Q: The target is large ribosomal subunit protein bL9 from the Patescibacteria group, possibly just one domain: MRVILLEDIKGIGGKGEIKEVKDGFAKNLLIPKKQAEPATREAVLRWQIVWANKAKEEQNNLGQIEQAKTKLAGIVFDAGLATTKDGGVVESVNKQAIKSFLEKRGIKVEKEQIHLEHSLKDIGEHQVKLSLGHGVEGVLKINVFLK

The starting design is a 94-residue minibinder: DDEERRRFRRQLAELIAAALELMRLAREFEESGAGVSDEELIEVAIIVGNFFNYAAEAQETGDPKYRRKALRYGAQIVAARERMKRRLEELAKQ

Backbone model:
């Protein structure tokens, strides 16, 4: 019989997929455990709404990735570092500073998306790569200077 | 290959739009009372579900086999969309 999977099931399929399985397996295991439901017309129509919402979300995500890449090309993060009275540098540009800068400009990223091995203390221009999703990379230009 | 990955991303964007249109057309048919057979509704659900699941696997793993599977179901989405468009146009002439 055909069933719709209610969760990812290893070796069978992903959540929301329709699979042909043996009747006994569906009726005695999957359905009673709420791991699948019969693929009735009503159930299939309900799941189409779920897939439509997922598709709209992905379409929006792809659009936002392109916008973020375009915005990154047009901005520079001018980062002023604090010093001591002796001229020692006591700050650095870390992932949190980059995340905060980008959020103020409508670019929402997580720290895991920011490719920075070490925080920046060196004066001058730097380029930091960002993973924007779907294998797209952007570059943020950072100009580090002393306050 | 970076060119191949960029091509796949463009193909995904187009196929996601095609999937949205296919599902919209299927709902319009169902709501119109003209009737979509149970078999046709199930076929649409299978190709859309497989497309999104294999596209997700391709993105997560980078494995070309999942990319090829996603594109194969994507082609079925495009074909099904075109069939439903033609059926809607024929109904509108009545």
């Amino acid at each position: 019989m055909r069933v719709i999977l209610l969760e990812d099931i290893k070796g069978i399929g992903g959540k929301g997929e329709i699979k042909e399985v043996k009747d006994g397996f569906a009726k005695n295991l999957l359905i009673p455990k709420k791991q699948a439901e019969p693929a009735t017309r009503e159930a299939v129509l309900r799941w189409q709404i779920v897939w439509a919402n997922k598709a709209k979300e992905e379409q929006n995500n792809l659009g936002q990735i392109e916008q973020a890449k375009t915005k990154l090309a047009g901005i520079v993060f001018d980062a002023g570092l604090a010093t001591t009275k002796d001229g020692g540098v006591v700050e650095s540009v870390n992932k949190q500073a980059i995340k905060s800068f980008l959020e103020k400009r409508g670019i929402k990223v997580e720290k895991e998306q920011i490719h920075l091995e070490h925080s920046l203390k060196d004066i001058g221009e730097h380029q930091v790569k960002l993973s924007l999703g779907h294998g797209v990379e952007g570059v943020l230009k950072i100009n580090v200077f002393l306050k | 290959d970076d060119e191949e990955r960029r091509r796949f991303r463009r193909q995904l964007a187009e196929l996601i739009a095609a999937a949205l249109e296919l599902m919209r057309l299927a709902r319009e048919f169902e709501e119109s009372g003209a009737g979509v057979s149970d078999e046709e509704l199930i076929e649409v659900a299978i190709i859309v579900g497989n497309f999104f699941n294999y596209a997700a696997e391709a993105q997560e793993t980078g494995d070309p086999k999942y990319r090829r599977k996603a594109l194969r179901y994507g082609a079925q989405i495009v074909a099904a969309r075109e069939r439903m468009k033609r059926r809607l146009e024929e109904l509108a002439k009545q």

Where does it sit on the target?

A: Against a helical stretch from target Arg41 to Leu62, strand residues including Arg2, Glu17 and Ile18, and a loop around His134. Every structure and binding effect here is computed rather than measured.

Q: The starting design is our template, and each trial makes a replacement in the binder. Asn53, in helix 2, hydrogen-bonds to target Glu17. What is the net effect of Asn53His?

A: A predicted net loss in binding. Histidine touches target Gly14, Glu17 and Trp51 but lacks the hydrogen bond. The pose shifts, with helix 2 gaining contacts and helix 1 losing some, which suggests the ring fits awkwardly.

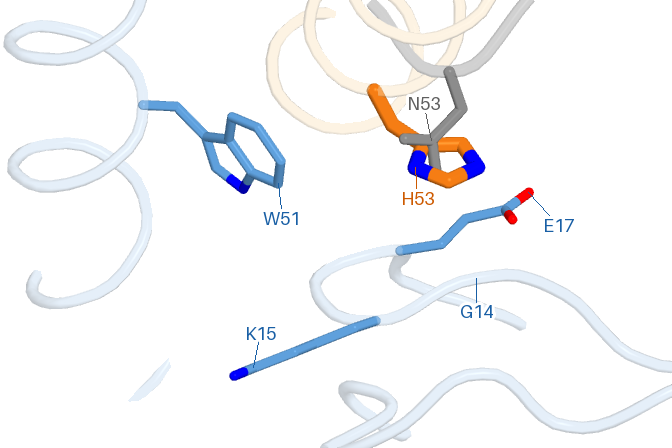
Asn53His, with the old side chain gray, the new one orange, and target Gly14, Lys15, Glu17 and Trp51 blue. Throughout, dashed lines are the polar contacts of just the one model drawn; the discussion ignores those that don't recur across predictions.

Q: Ile42, in helix 2, rests against target Arg2 and Ile18. Which way does binding move with Ile42Val?

A: Sharply downward, in the prediction. Valine only grazes target Arg2 and Val44. Elsewhere, binder Glu30 loses its salt bridge to target Arg41, and packing against target Leu45 and Trp51 thins. Isoleucine's extra carbon may help seat the whole helix.

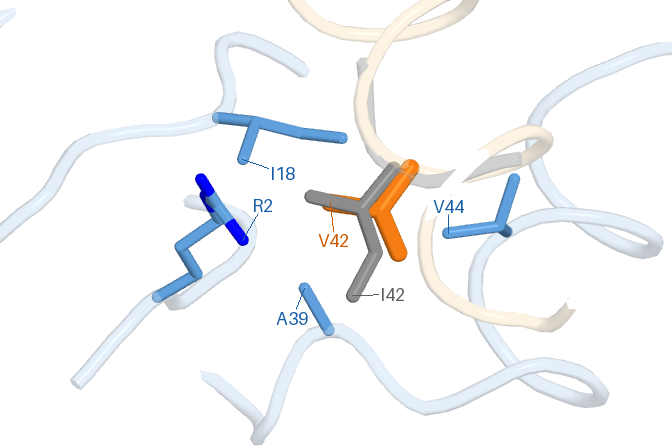
Ile42Val with target Arg2, Ile18, Ala39 and Val44.

Q: Ala45, also in helix 2, lightly brushes target Ile18 and Val44. How does Ala45Gly affect recognition of the target?

A: Predicted recognition improves, and Gly45 enters the template. Only a faint contact with target Ile18 remains, so the contacts don't explain the gain. Glycine usually destabilizes a helix, but removing the methyl might let this one settle more comfortably against the target.

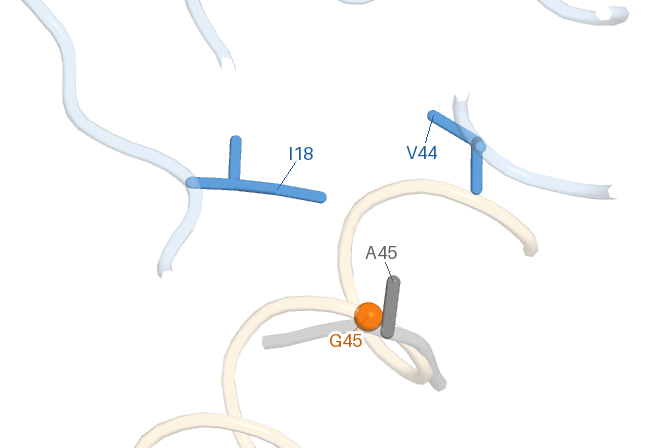
Ala45Gly with target Ile18 and Val44.

Q: Leu20, in helix 1, lies against target Ala52, Ala55 and Lys56. How does Leu20Asp change affinity?

A: It is expected to lower it. Aspartate forms a salt bridge with target Lys56, but the packing is gone and the binder adopts a different pose. A charge pair apparently cannot make up for nonpolar cover over those alanines.

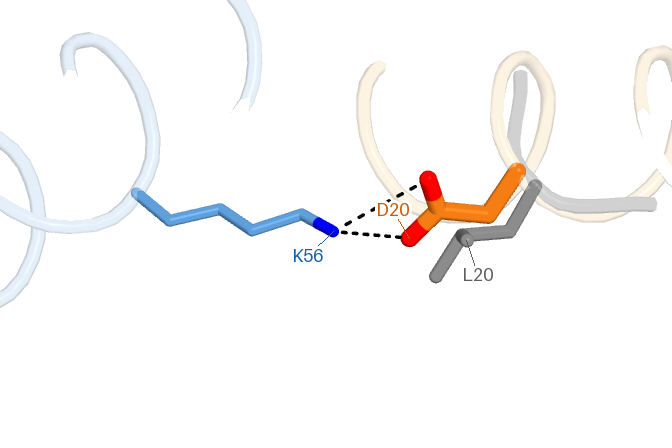
Leu20Asp with target Lys56, the old binder laid onto the new pose.

Q: Gln59, in binder helix 2, hydrogen-bonds to target His134. What is the net effect of Gln59Lys?

A: No net effect is predicted, so the template keeps glutamine. Lysine pairs with target Glu58 and leans on His134, while binder Ile42 loses contact with target Ile18. The new salt bridge may simply offset what is lost.

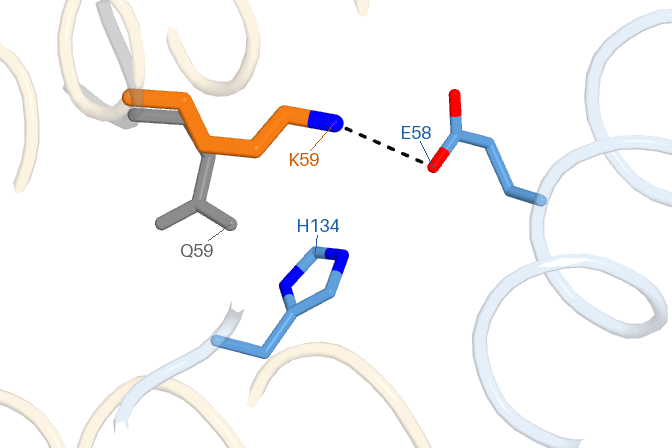
Gln59Lys with target Glu58 and His134.

Q: In this template, Asn53 hydrogen-bonds to both Glu17 and the Lys15 backbone of the target. In which direction does Asn53Thr take binding?

A: Steeply downward, as modelled. Threonine makes neither bond and only skims target Gly14 and Glu17. Other binder residues gain some contacts but lose packing against target Ile18, Leu45 and Lys54. The short, branched side chain probably cannot reach where the amide does.

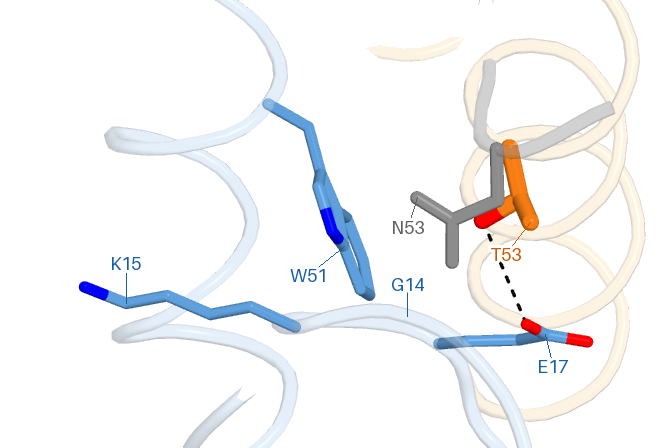
Asn53Thr with target Gly14, Lys15, Glu17 and Trp51.

Q: Phe52, in helix 2, nestles against target Trp51, Lys54 and Ala55. What does Phe52Met do to recognition?

A: Recognition is predicted to improve, and Met52 joins Gly45 in the template. Methionine keeps the same partners, and binder Leu12 now meets target Leu62. A flexible nonpolar chain may follow this surface better than a rigid ring.

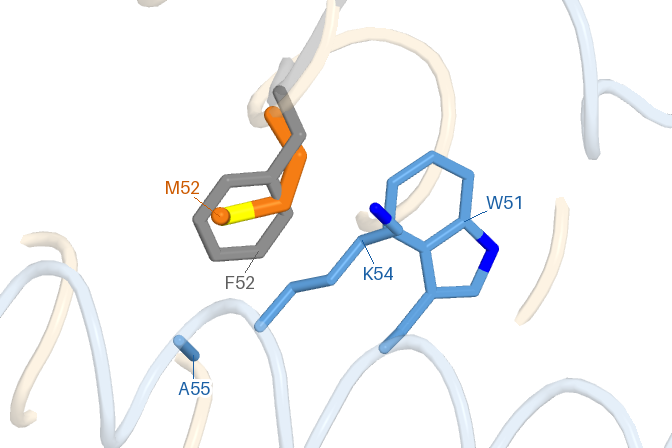
Phe52Met with target Trp51, Lys54 and Ala55.

Q: Asn53 still bonds to target Glu17 and the Lys15 backbone. How does Asn53His change affinity on this template?

A: It probably lowers it, by the prediction. This time histidine keeps a hydrogen bond to target Glu17 and touches Gly14, but misses the backbone bond. Taken together, the trials here suggest that asparagine's size and geometry matter beyond simply bonding to the glutamate.

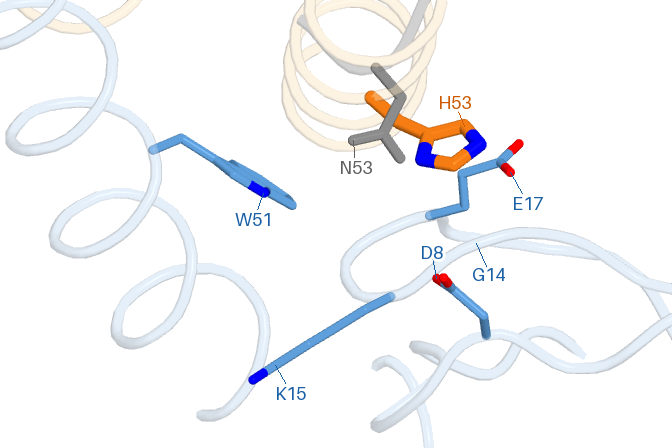
Asn53His with target Asp8, Gly14, Lys15, Glu17 and Trp51.

Q: Ala17, in helix 1, just reaches target Gln59. What is the net result of Ala17Gly?

A: No net change in computed binding, so alanine stays. Glycine keeps the same faint contact, suggesting the methyl contributes little.

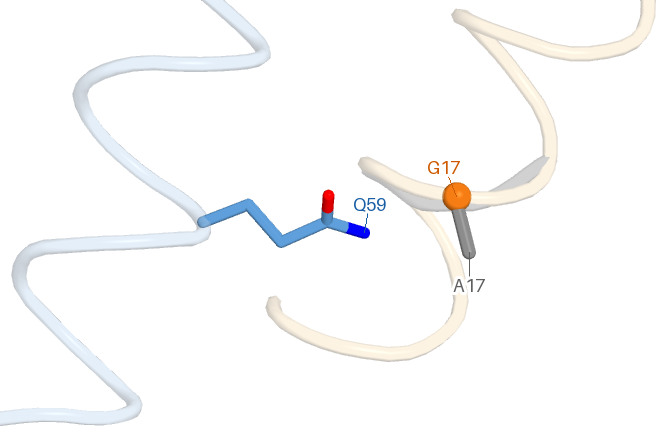
Ala17Gly with target Gln59.

Q: Met23, in helix 1, presses against target Gln48, Trp51 and Ala52. Which way does Met23Ala move binding?

A: Downward: predicted binding deteriorates greatly. Alanine retains only a glancing contact with target Gln48, and binder Asn53 loses its bond to the target Lys15 backbone. Removing the long side chain likely leaves a hollow beside the tryptophan.

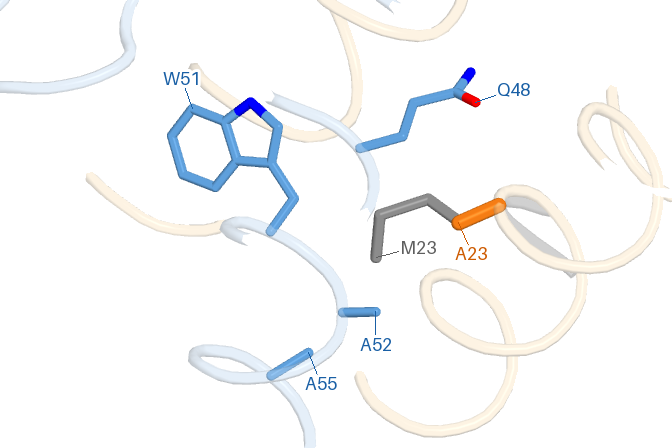
Met23Ala with target Gln48, Trp51, Ala52 and Ala55.

Q: Ala19, in helix 1, has no lasting contact with the target. How does recognition respond to Ala19Val?

A: It looks essentially the same in the prediction, and the template is unchanged. Valine brushes target Ala55, presumably too lightly to matter.

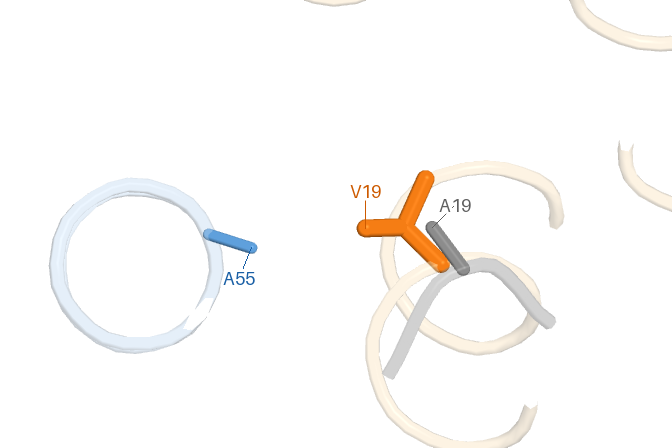
Ala19Val with target Ala55.

Q: Back to Leu20, which covers target Ala52, Ala55 and Lys56. How does Leu20Ile change affinity?

A: It is expected to leave it about the same, so leucine stays. Isoleucine keeps target Ala55 and Lys56 and trades Ala52 for Gln59. Alongside the aspartate trial, this suggests nonpolar bulk matters more here than exact shape.

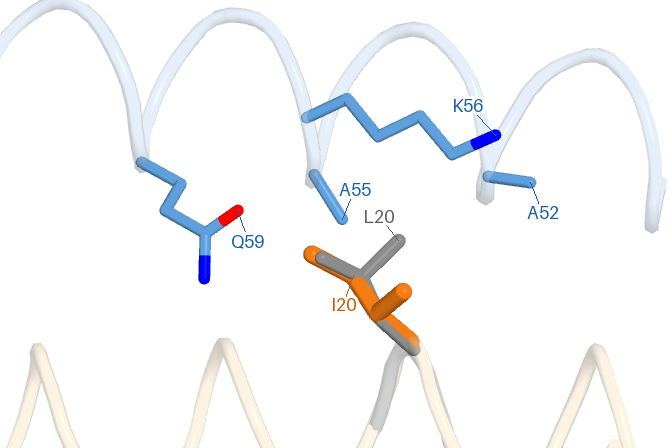
Leu20Ile with target Ala52, Ala55, Lys56 and Gln59.

Q: Leu25, in helix 1, does not engage the target. What is the net effect of Leu25Ile?

A: None is predicted, and the replacement is not kept. Isoleucine also stays out of the interface. Binder Arg9 comes near the similarly charged target Lys69, without evident cost.

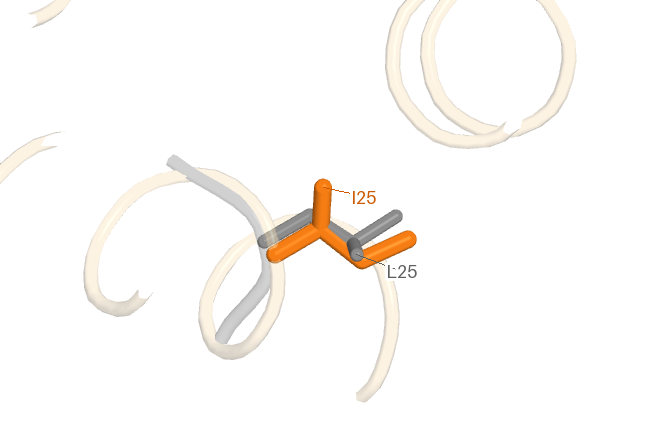
Leu25Ile, with no target residue close enough to draw.

Q: Ser37, in the loop before helix 2, grazes target Arg41. Does Ser37Thr move binding in either direction?

A: Modelled binding holds level, so serine stays. Threonine touches that arginine just as lightly, so its added methyl seems to offer little.

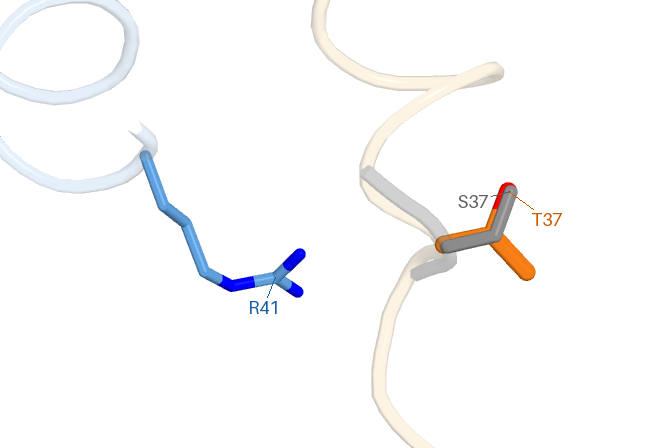
Ser37Thr with target Arg41.

Q: Glu39, in helix 2, forms a salt bridge with target Arg2. What happens to recognition with Glu39Gln?

A: Predicted recognition is much the same, and the template keeps glutamate. Neutral glutamine makes no persistent target contact. The bridge may be worth little, as is common where water competes for the charges.

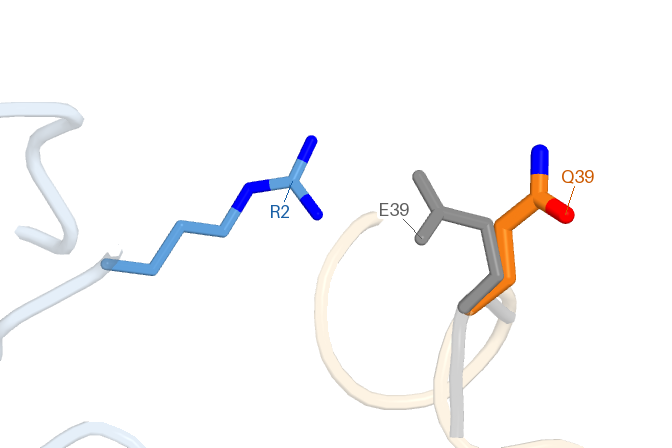
Glu39Gln with target Arg2.

Q: Which design comes out best overall?

A: The one carrying Ala45Gly and Phe52Met, which is predicted to bind better than the start and has a confidently modelled interface: DDEERRRFRRQLAELIAAALELMRLAREFEESGAGVSDEELIEVGIIVGNFMNYAAEAQETGDPKYRRKALRYGAQIVAARERMKRRLEELAKQ

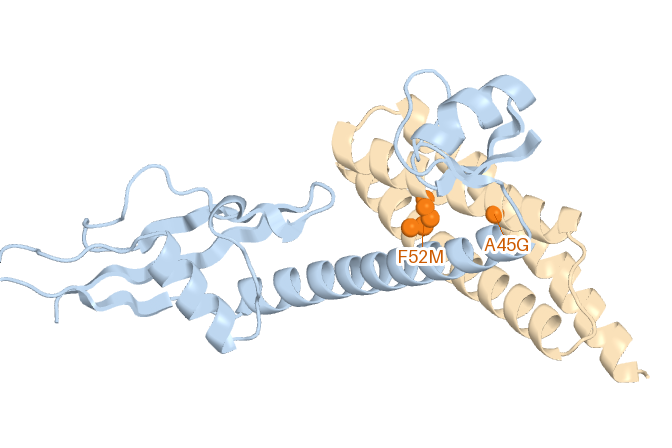
The final complex, with the target pale blue, the binder pale orange, and the Ala45Gly and Phe52Met replacements as orange spheres.

Q: What does this target want from a binder?

A: The predictions favor nonpolar cover along the target helix around Trp51 and Ala55: methionine at binder positions 23 and 52, and leucine or isoleucine at 20. They also favor isoleucine at 42, glycine over alanine at 45, and asparagine at 53 to bond with target Glu17 and the Lys15 backbone. Binder Glu30 and Asp38 pair with target Arg41, though no trial tests them directly.

Binder positions 17, 19, 25, 37, 39 and 59 tolerate the replacements tried. The predictions argue most strongly against shortening Met23 or Ile42 or putting threonine at 53, and also against histidine at 53 or trading the packing at 20 for aspartate's salt bridge.